Tuning a minibinder against a QdtA cupin domain

The target surface covered by this binder combines a helix and its flanking loops, strands carrying aromatic side chains, and a proline-containing patch near the N-terminus. It belongs to a sugar 3,4-ketoisomerase QdtA cupin domain-containing protein from the Parcubacteria group.

Target sequence: MPMYPTVDTVVEFHARGPWKTKSGGELSVAFALPIEIIMSHYFNYVANELARVPEDIRGLRMYISRGFKKGSIGGTEFHRVREEFVFGLEGRLRWWCDDVYGNRKEWILKPGFGLWMHPYILHSYEVLEENSGLIVIANTLFNPENPATHDTYSQEEFSELRLSLTRCAEEKL

The binder has 76 residues and three helices, and it starts as: SVEDLGIDDPEIKELIKEIEEIKKEIKENGAKNPFISGEELLKKLAVAFPGDEEQIKKILRAYKVSLRLKLEALKQ

Here is the predicted structure of the unmutated complex.
């Protein structure tokens, strides 16, 4: 089994429903997972390891990002602890992921579709329609003023990780 | 039991076994947090994804990856 996740570990979610409501509208379920999976950081760590996860990032965070300009590129980042569940809110985005082994996979993110990404998956998007938007559920909180909560790394840092894996393999030869 | 849920897929049974082994190893590396059983987790997944064994397998594979990453972090 590979040491790091591959793009084949990215899980697709398709909304369930719709069902009619008493109000004359409809309900769809975009996302459902047991808390033991979503919040696995807090169910599987020892108490003293939790001291390395600042209390201000212990939790579940949902954010909405919308009003995107067509043609814009966003993301191009990965996490070492945080897992993210991203869902299309409005419009359409091209979403792609890279793993440390050089594999790439892409999807169209639109209403009713979502993805679950592990740490060490570089993820990027291109806005295909004006005023597109997305929703993210993250299993860590985030405080912009506390760098310990950021857990967000650049494409350059991802490339450095890939190179370190190549050097390690060569040293074993 | 897994059989009581009407789930007889051999890959699901193997995934639950592997997940339980990783949880044991996490515990052996000092984890004190309580775990729910693999059977209880599968019961919750059957509620979340009724009749969708293929999605349950994808979720279990992803969860196994999450556990392995946490185990490796504990060993650091």

The binder's second helix lies against target P34, E36 and I37, and the loop after it reaches target F13, R16 and L33. Its third helix runs past target W116 and H118 toward P5 and Y120, while its first helix and the following loop meet target F43 and N44.

All structures and binding outcomes here are computed predictions, not measurements. Each round makes substitutions in the parent sequence, meaning the best design so far, and is judged against it.

1. Would ordering G30M give me a better binder than I have now? Result: No, it is predicted to be a far worse binder. Binder G30 sits in the loop after the first helix and only grazes target V46. With methionine there, the binder has no reliable placement on the target. Glycine allows backbone shapes that other residues resist, so the loop may depend on that freedom.

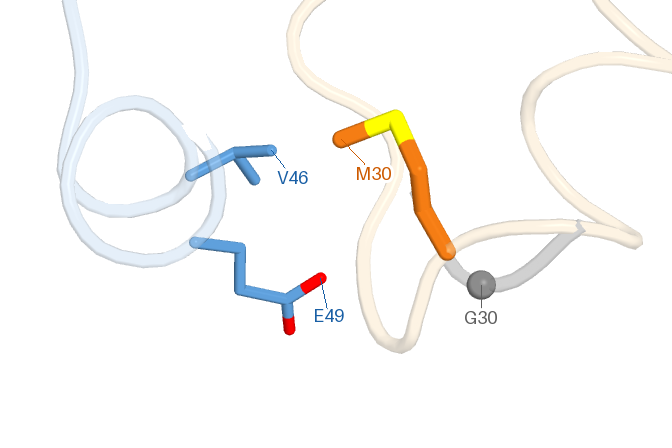
G30M near target V46 and E49, with the old side chain in gray, the new one in orange and target residues in blue. Dashes in these pictures mark polar contacts in a single prediction; the description keeps to bonds found in a majority of the models.

2. Do N33H and L45H make this a better or a worse binder? Result: A far worse binder, by prediction. Binder loop position 33 trades its contact with target F43 for N44 and Y45. In the second helix, L45 rests against target P34 and I37, whereas histidine finds no lasting partner. A polar ring plausibly suits that greasy patch poorly, though either substitution could be responsible.

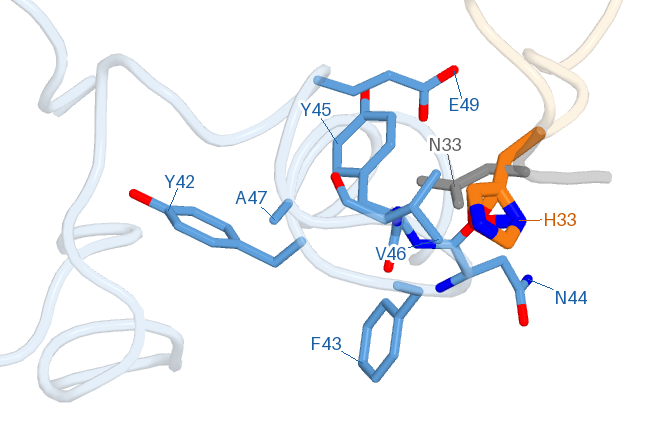
N33H beside target F43, N44, Y45 and their neighbors.

3. What's the likely effect of I26T with L69K? Result: A large predicted loss in binding. Binder I26, in the first helix, leans on target N44, and L69, in the third, nestles against target P5, P119 and Y120. The variant yields no trustworthy complex to inspect. Both substitutions replace a hydrophobic side chain with a polar one, and a charge among those rings may be costly.

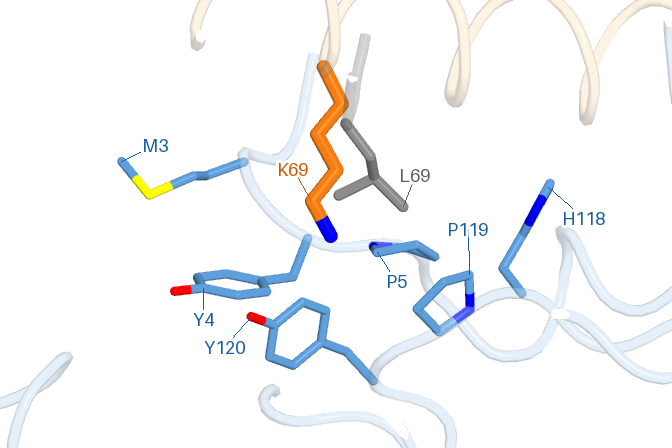
L69K with target P5, H118, P119 and Y120.

4. Does K32E damage binding to the target? Result: It doesn't; predicted binding is stable. Binder K32 brushes target V46 from the first loop, and glutamate brushes target N44 instead. Elsewhere, binder A48 picks up target A32. The tolerated charge reversal suggests that this side chain mostly faces solvent. With no gain, the parent sequence keeps K32.

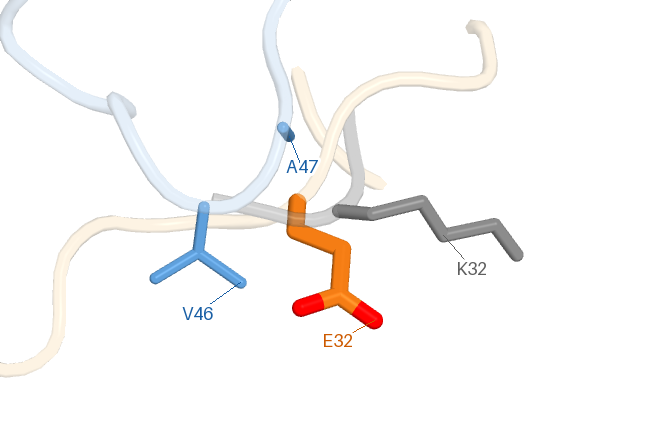
K32E near target V46 and A47.

5. Does K70Q improve, impair or maintain binding? Result: It is predicted to improve binding. Binder K70, in the third helix, lies against target S40 and H41. Glutamine keeps those contacts, reaches target N44, and hydrogen bonds to both S40 and N44; binder A48 also meets target A32. The gain may come from the amide's hydrogen bonds or simply from removing a long, charged side chain here. K70Q enters the parent sequence.

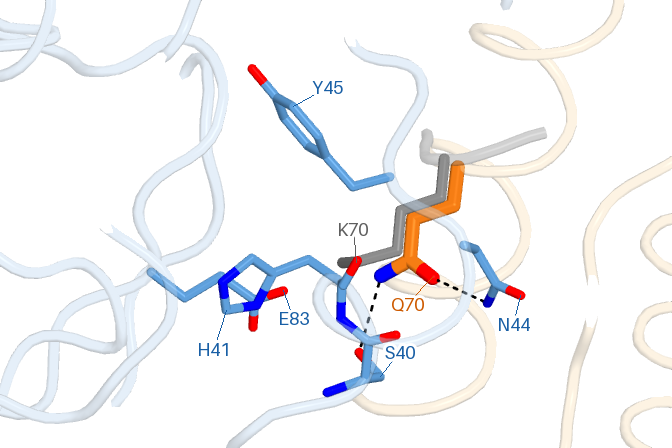
K70Q among target S40, H41 and N44.

6. Would ordering F35L give me a better binder than the new parent sequence? Result: No, an equivalent binder is expected. Phenylalanine and leucine at this binder loop position both skim target F43 and N44, so the ring seems to add little. Packing between binder Q70 and target N44, and between binder A48 and target A32, drops away without evident cost. F35 stays.

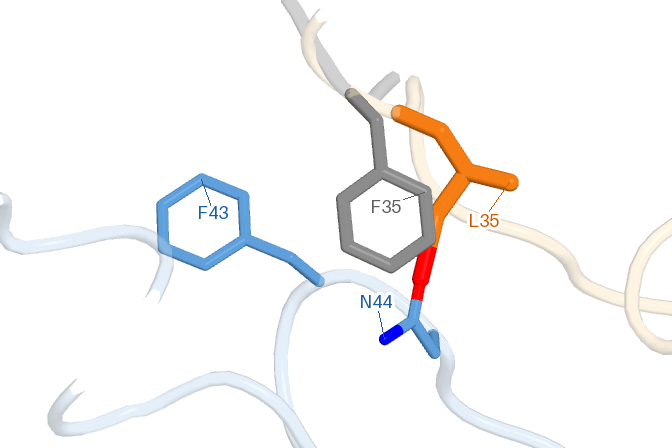
F35L next to target F43 and N44.

7. Does I59L turn this into a better or a worse binder? Result: A much worse one, as modelled. Binder I59, in the third helix, fits against target F13 and L33, and with leucine no convincing bound arrangement emerges. The two side chains match in size and are both hydrophobic but branch at different carbons, which suggests that shape matters closely here.

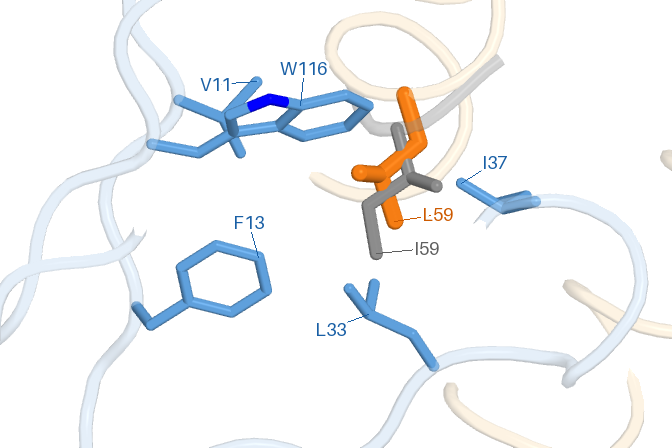
I59L with target F13, L33 and W116.

8. What's the likely effect of L69S with A73M? Result: A large loss in computed binding. Both sit in the binder's third helix. S69 hydrogen bonds to the backbone of target M3 but gives up leucine's contacts with target P5, P119 and Y120. Position 73 stays peripheral, grazing target E49 instead of L50. Lost hydrophobic packing is the likelier cause, although the pair is not separated.

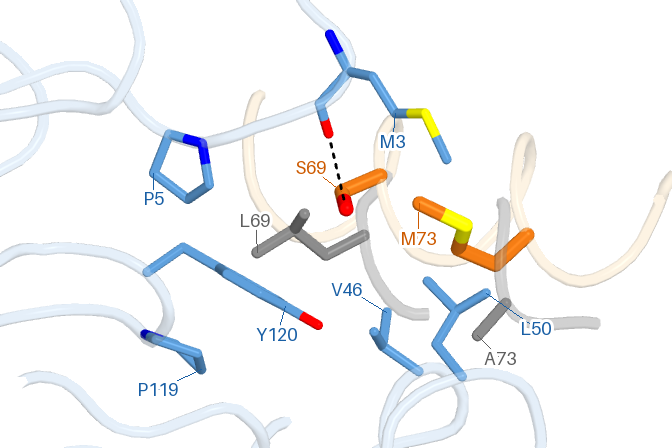
L69S and A73M with target M3, P5, L50, P119 and Y120.

9. Does N33T damage binding to the target? Result: It doesn't; modelled binding holds steady. In the current parent sequence, binder N33 hydrogen bonds to target N44. Threonine bonds to the backbone of target F43 and rests against that residue. One small polar side chain apparently stands in for another in this loop, and N33 is retained.

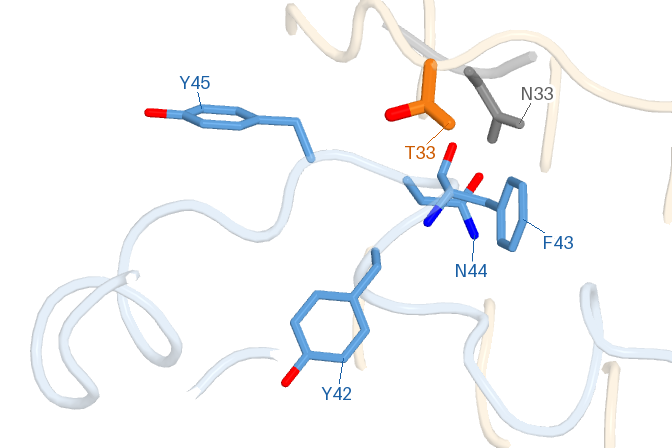
N33T beside target Y42, F43, N44 and Y45.

10. Does Y63I improve, impair or maintain binding? Result: It is predicted to impair binding severely. Binder Y63, in the third helix, covers target I37 and S40. Isoleucine still meets target I37 and adds H41 and Y42, but the binder shifts, losing contacts that include its L41 with target P34 and its P50 with target R16. The aromatic ring may help set how the whole binder sits.

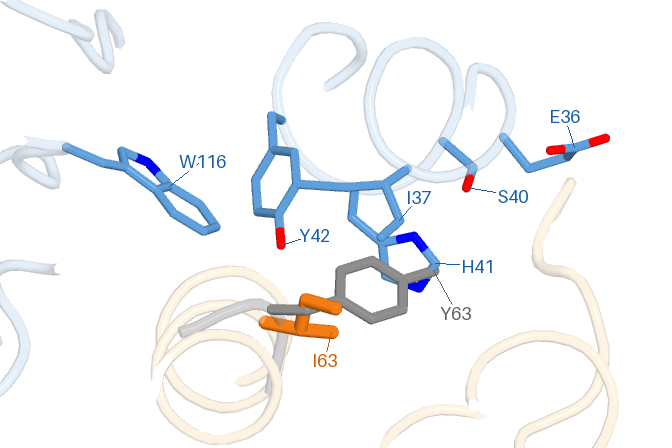
Y63I among target I37, S40, H41 and Y42.

11. Would ordering A62P give me a better binder? Result: No, the prediction is a far worse binder. Binder A62 tucks against target W116, and its backbone hydrogen bonds to target H118. Proline instead meets target T9, V10 and V11 in a displaced complex, where binder F49 leaves target F13 and L33. Proline lacks a backbone amide hydrogen and probably distorts the third helix.

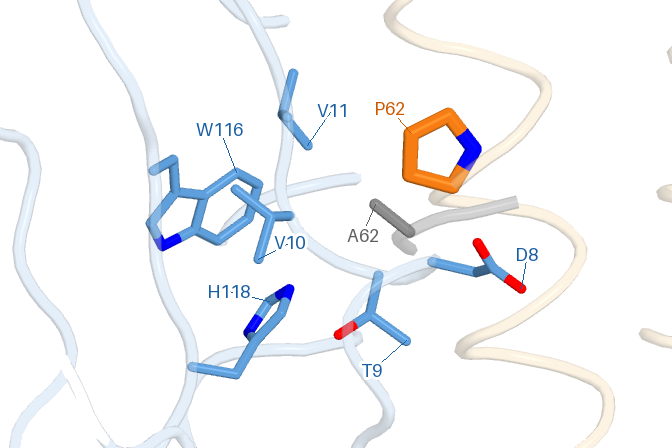
A62P with target T9, V10, V11, W116 and H118.

12. Do A48M and S66F make a better or a worse binder? Result: A far worse binder is predicted. Binder A48, in the second helix, touches target A32, while S66, in the third, hydrogen bonds to target E83 and H118. The variant cannot be placed with confidence. Phenylalanine cannot make serine's bonds and may crowd that polar site, though methionine's bulk could also contribute.

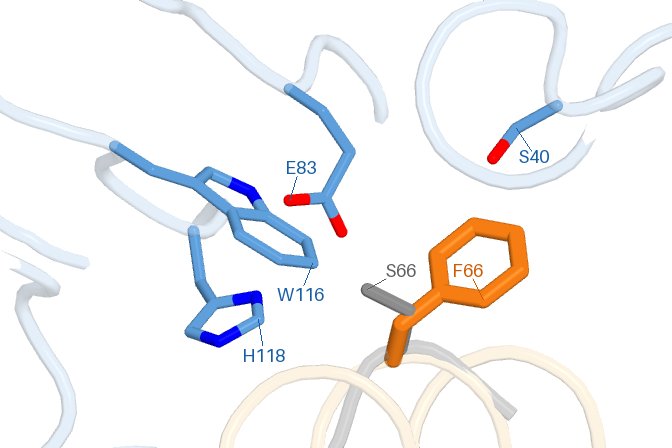
S66F with target S40, E83, W116 and H118.

13. What's the likely effect of A48K with P50I? Result: A predicted loss in binding. Binder A48's contact with target A32 becomes a glancing one, and replacing P50 in the following loop removes its packing against target R16. Binder F49 also loses target F13. Lysine may be unwelcome near the positive arginine, or the loop may need proline's rigidity.

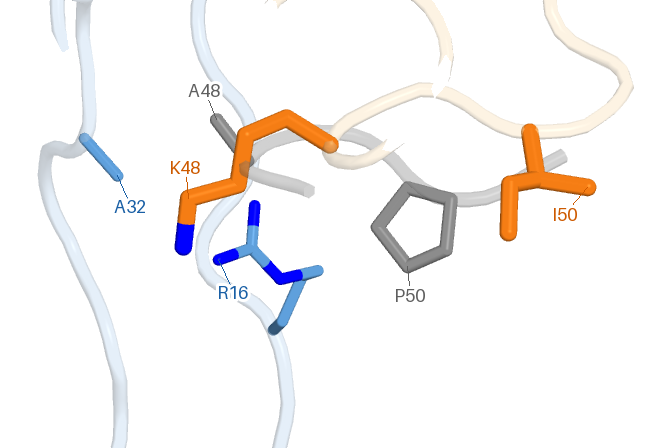
A48K and P50I near target R16 and A32.

14. Do F49M and L69F damage binding to the target? Result: They do; predicted binding suffers badly. Binder F49 sits on target F13 and L33, whereas methionine only brushes A32 and L33. At binder position 69, phenylalanine keeps target P5 and Y120 but trades P119 for Y4. Both replacements are hydrophobic, so greasiness alone seems insufficient at one or both sites.

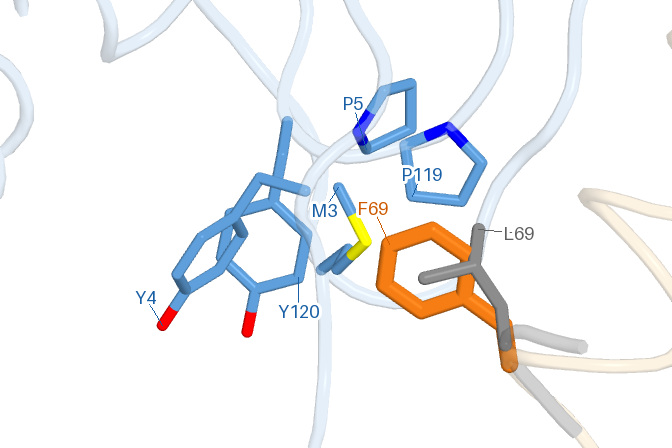
L69F with target Y4, P5, P119 and Y120.

15. Do K44E and Q70V improve, impair or maintain binding? Result: They are expected to maintain it. Binder position 44, in the second helix, keeps target P34 but loses its salt bridge to target E36. V70 keeps target H41 without glutamine's hydrogen bonds. Meanwhile, target E36 gains a salt bridge from binder K23 and a backbone hydrogen bond from binder I36, which may compensate. Glutamine's bonds appear dispensable in this setting, and neither substitution is kept.

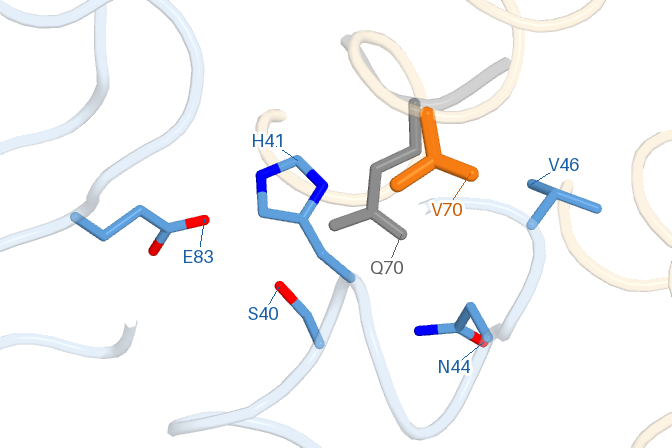
Q70V among target S40, H41 and N44.

16. Would ordering I26M with A48G give me a better binder? Result: Yes, a better binder is predicted. In the binder's first helix, methionine lies against target N44 just as isoleucine does. In the second, glycine loosens alanine's contact with target A32. Binder K32 now settles on target V46, while Q70 stops packing against target N44. These contacts do not clearly explain the gain, and neither substitution can be credited alone. Both join the parent sequence.

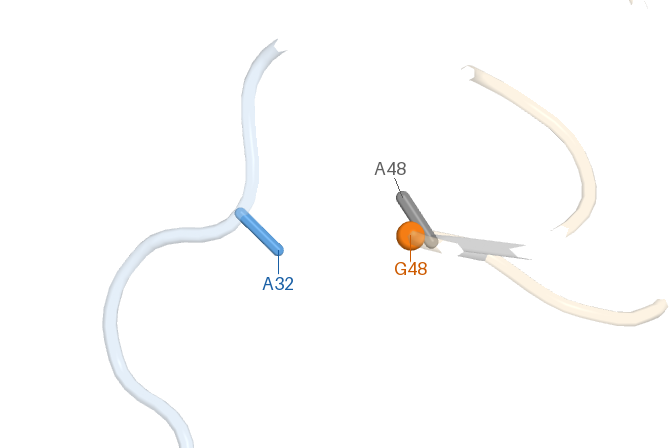
A48G beside target A32.

17. Do G30W and R68I make this a better or a worse binder? Result: A much worse binder, as computed. At binder loop position 30, a faint contact with target A47 gives way to one with E49. In the third helix, replacing R68 removes a light touch on target M1. Such small contact changes explain little, but the result agrees with round 1 in suggesting that the loop needs glycine.

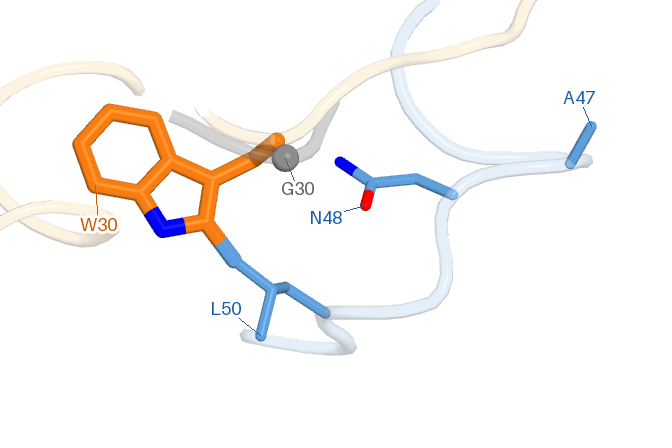
G30W near target A47, N48 and L50.

18. What's the likely effect of Q55E with Y63T? Result: A large drop in predicted binding. In the binder's third helix, Q55 hydrogen bonds to the backbone of target E12. Glutamate loses that bond and puts a negative charge near an acidic residue. T63 hardly reaches target I37, which tyrosine covers. Either could hurt, and round 10 also points to a cost for shrinking Y63.

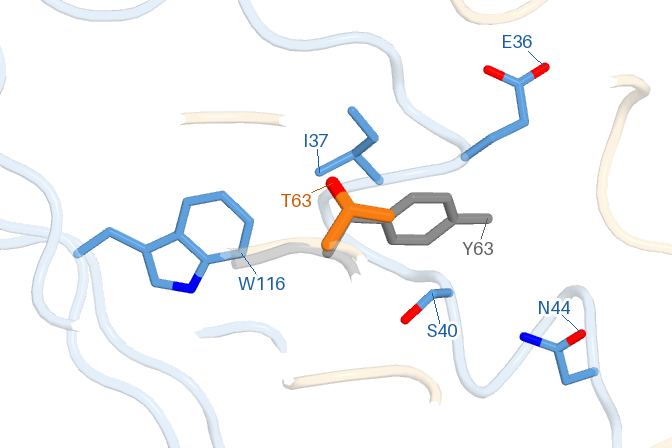
Y63T with target I37, S40 and W116.

The best design overall carries I26M, A48G and K70Q, has a confidently modelled interface, and is predicted to bind far better than the start.

Final sequence: SVEDLGIDDPEIKELIKEIEEIKKEMKENGAKNPFISGEELLKKLAVGFPGDEEQIKKILRAYKVSLRLQLEALKQ

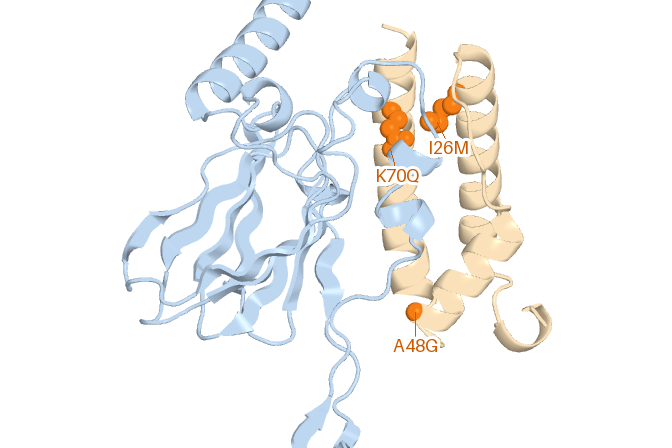
The final complex, with the target in pale blue, the binder in pale orange and the side chains that differ from the start as orange spheres.

For this target, the predictions favor a binder with a closely fitted third helix. That means isoleucine at 59 against target L33, a small helix-friendly alanine at 62 against target W116, tyrosine at 63 over target I37, and leucine at 69 against target P5, P119 and Y120. Neutral polar side chains complete this face: binder Q55 bonds to the backbone of target E12, and binder S66 to target E83 and H118. At binder position 70, beside target S40 and H41, uncharged glutamine is preferred to lysine.

Around that helix, the predictions favor hydrophobic binder residues L41, L45 and F49 over target P34, I37, F13 and L33, with G30 and P50 kept in the binder's loops and M26 and G48 taken together. Support for binder positions 45, 49, 50, 55, 66 and 69 comes only from paired substitutions, and for 41 only from its contacts. Binder positions 32, 33 and 35 each tolerate a replacement. The changes to avoid are bulk at 30 or 66, proline at 62, a smaller side chain at 63, and polar residues on the hydrophobic patches. At 59, even the conservative swap to leucine carries a large predicted cost.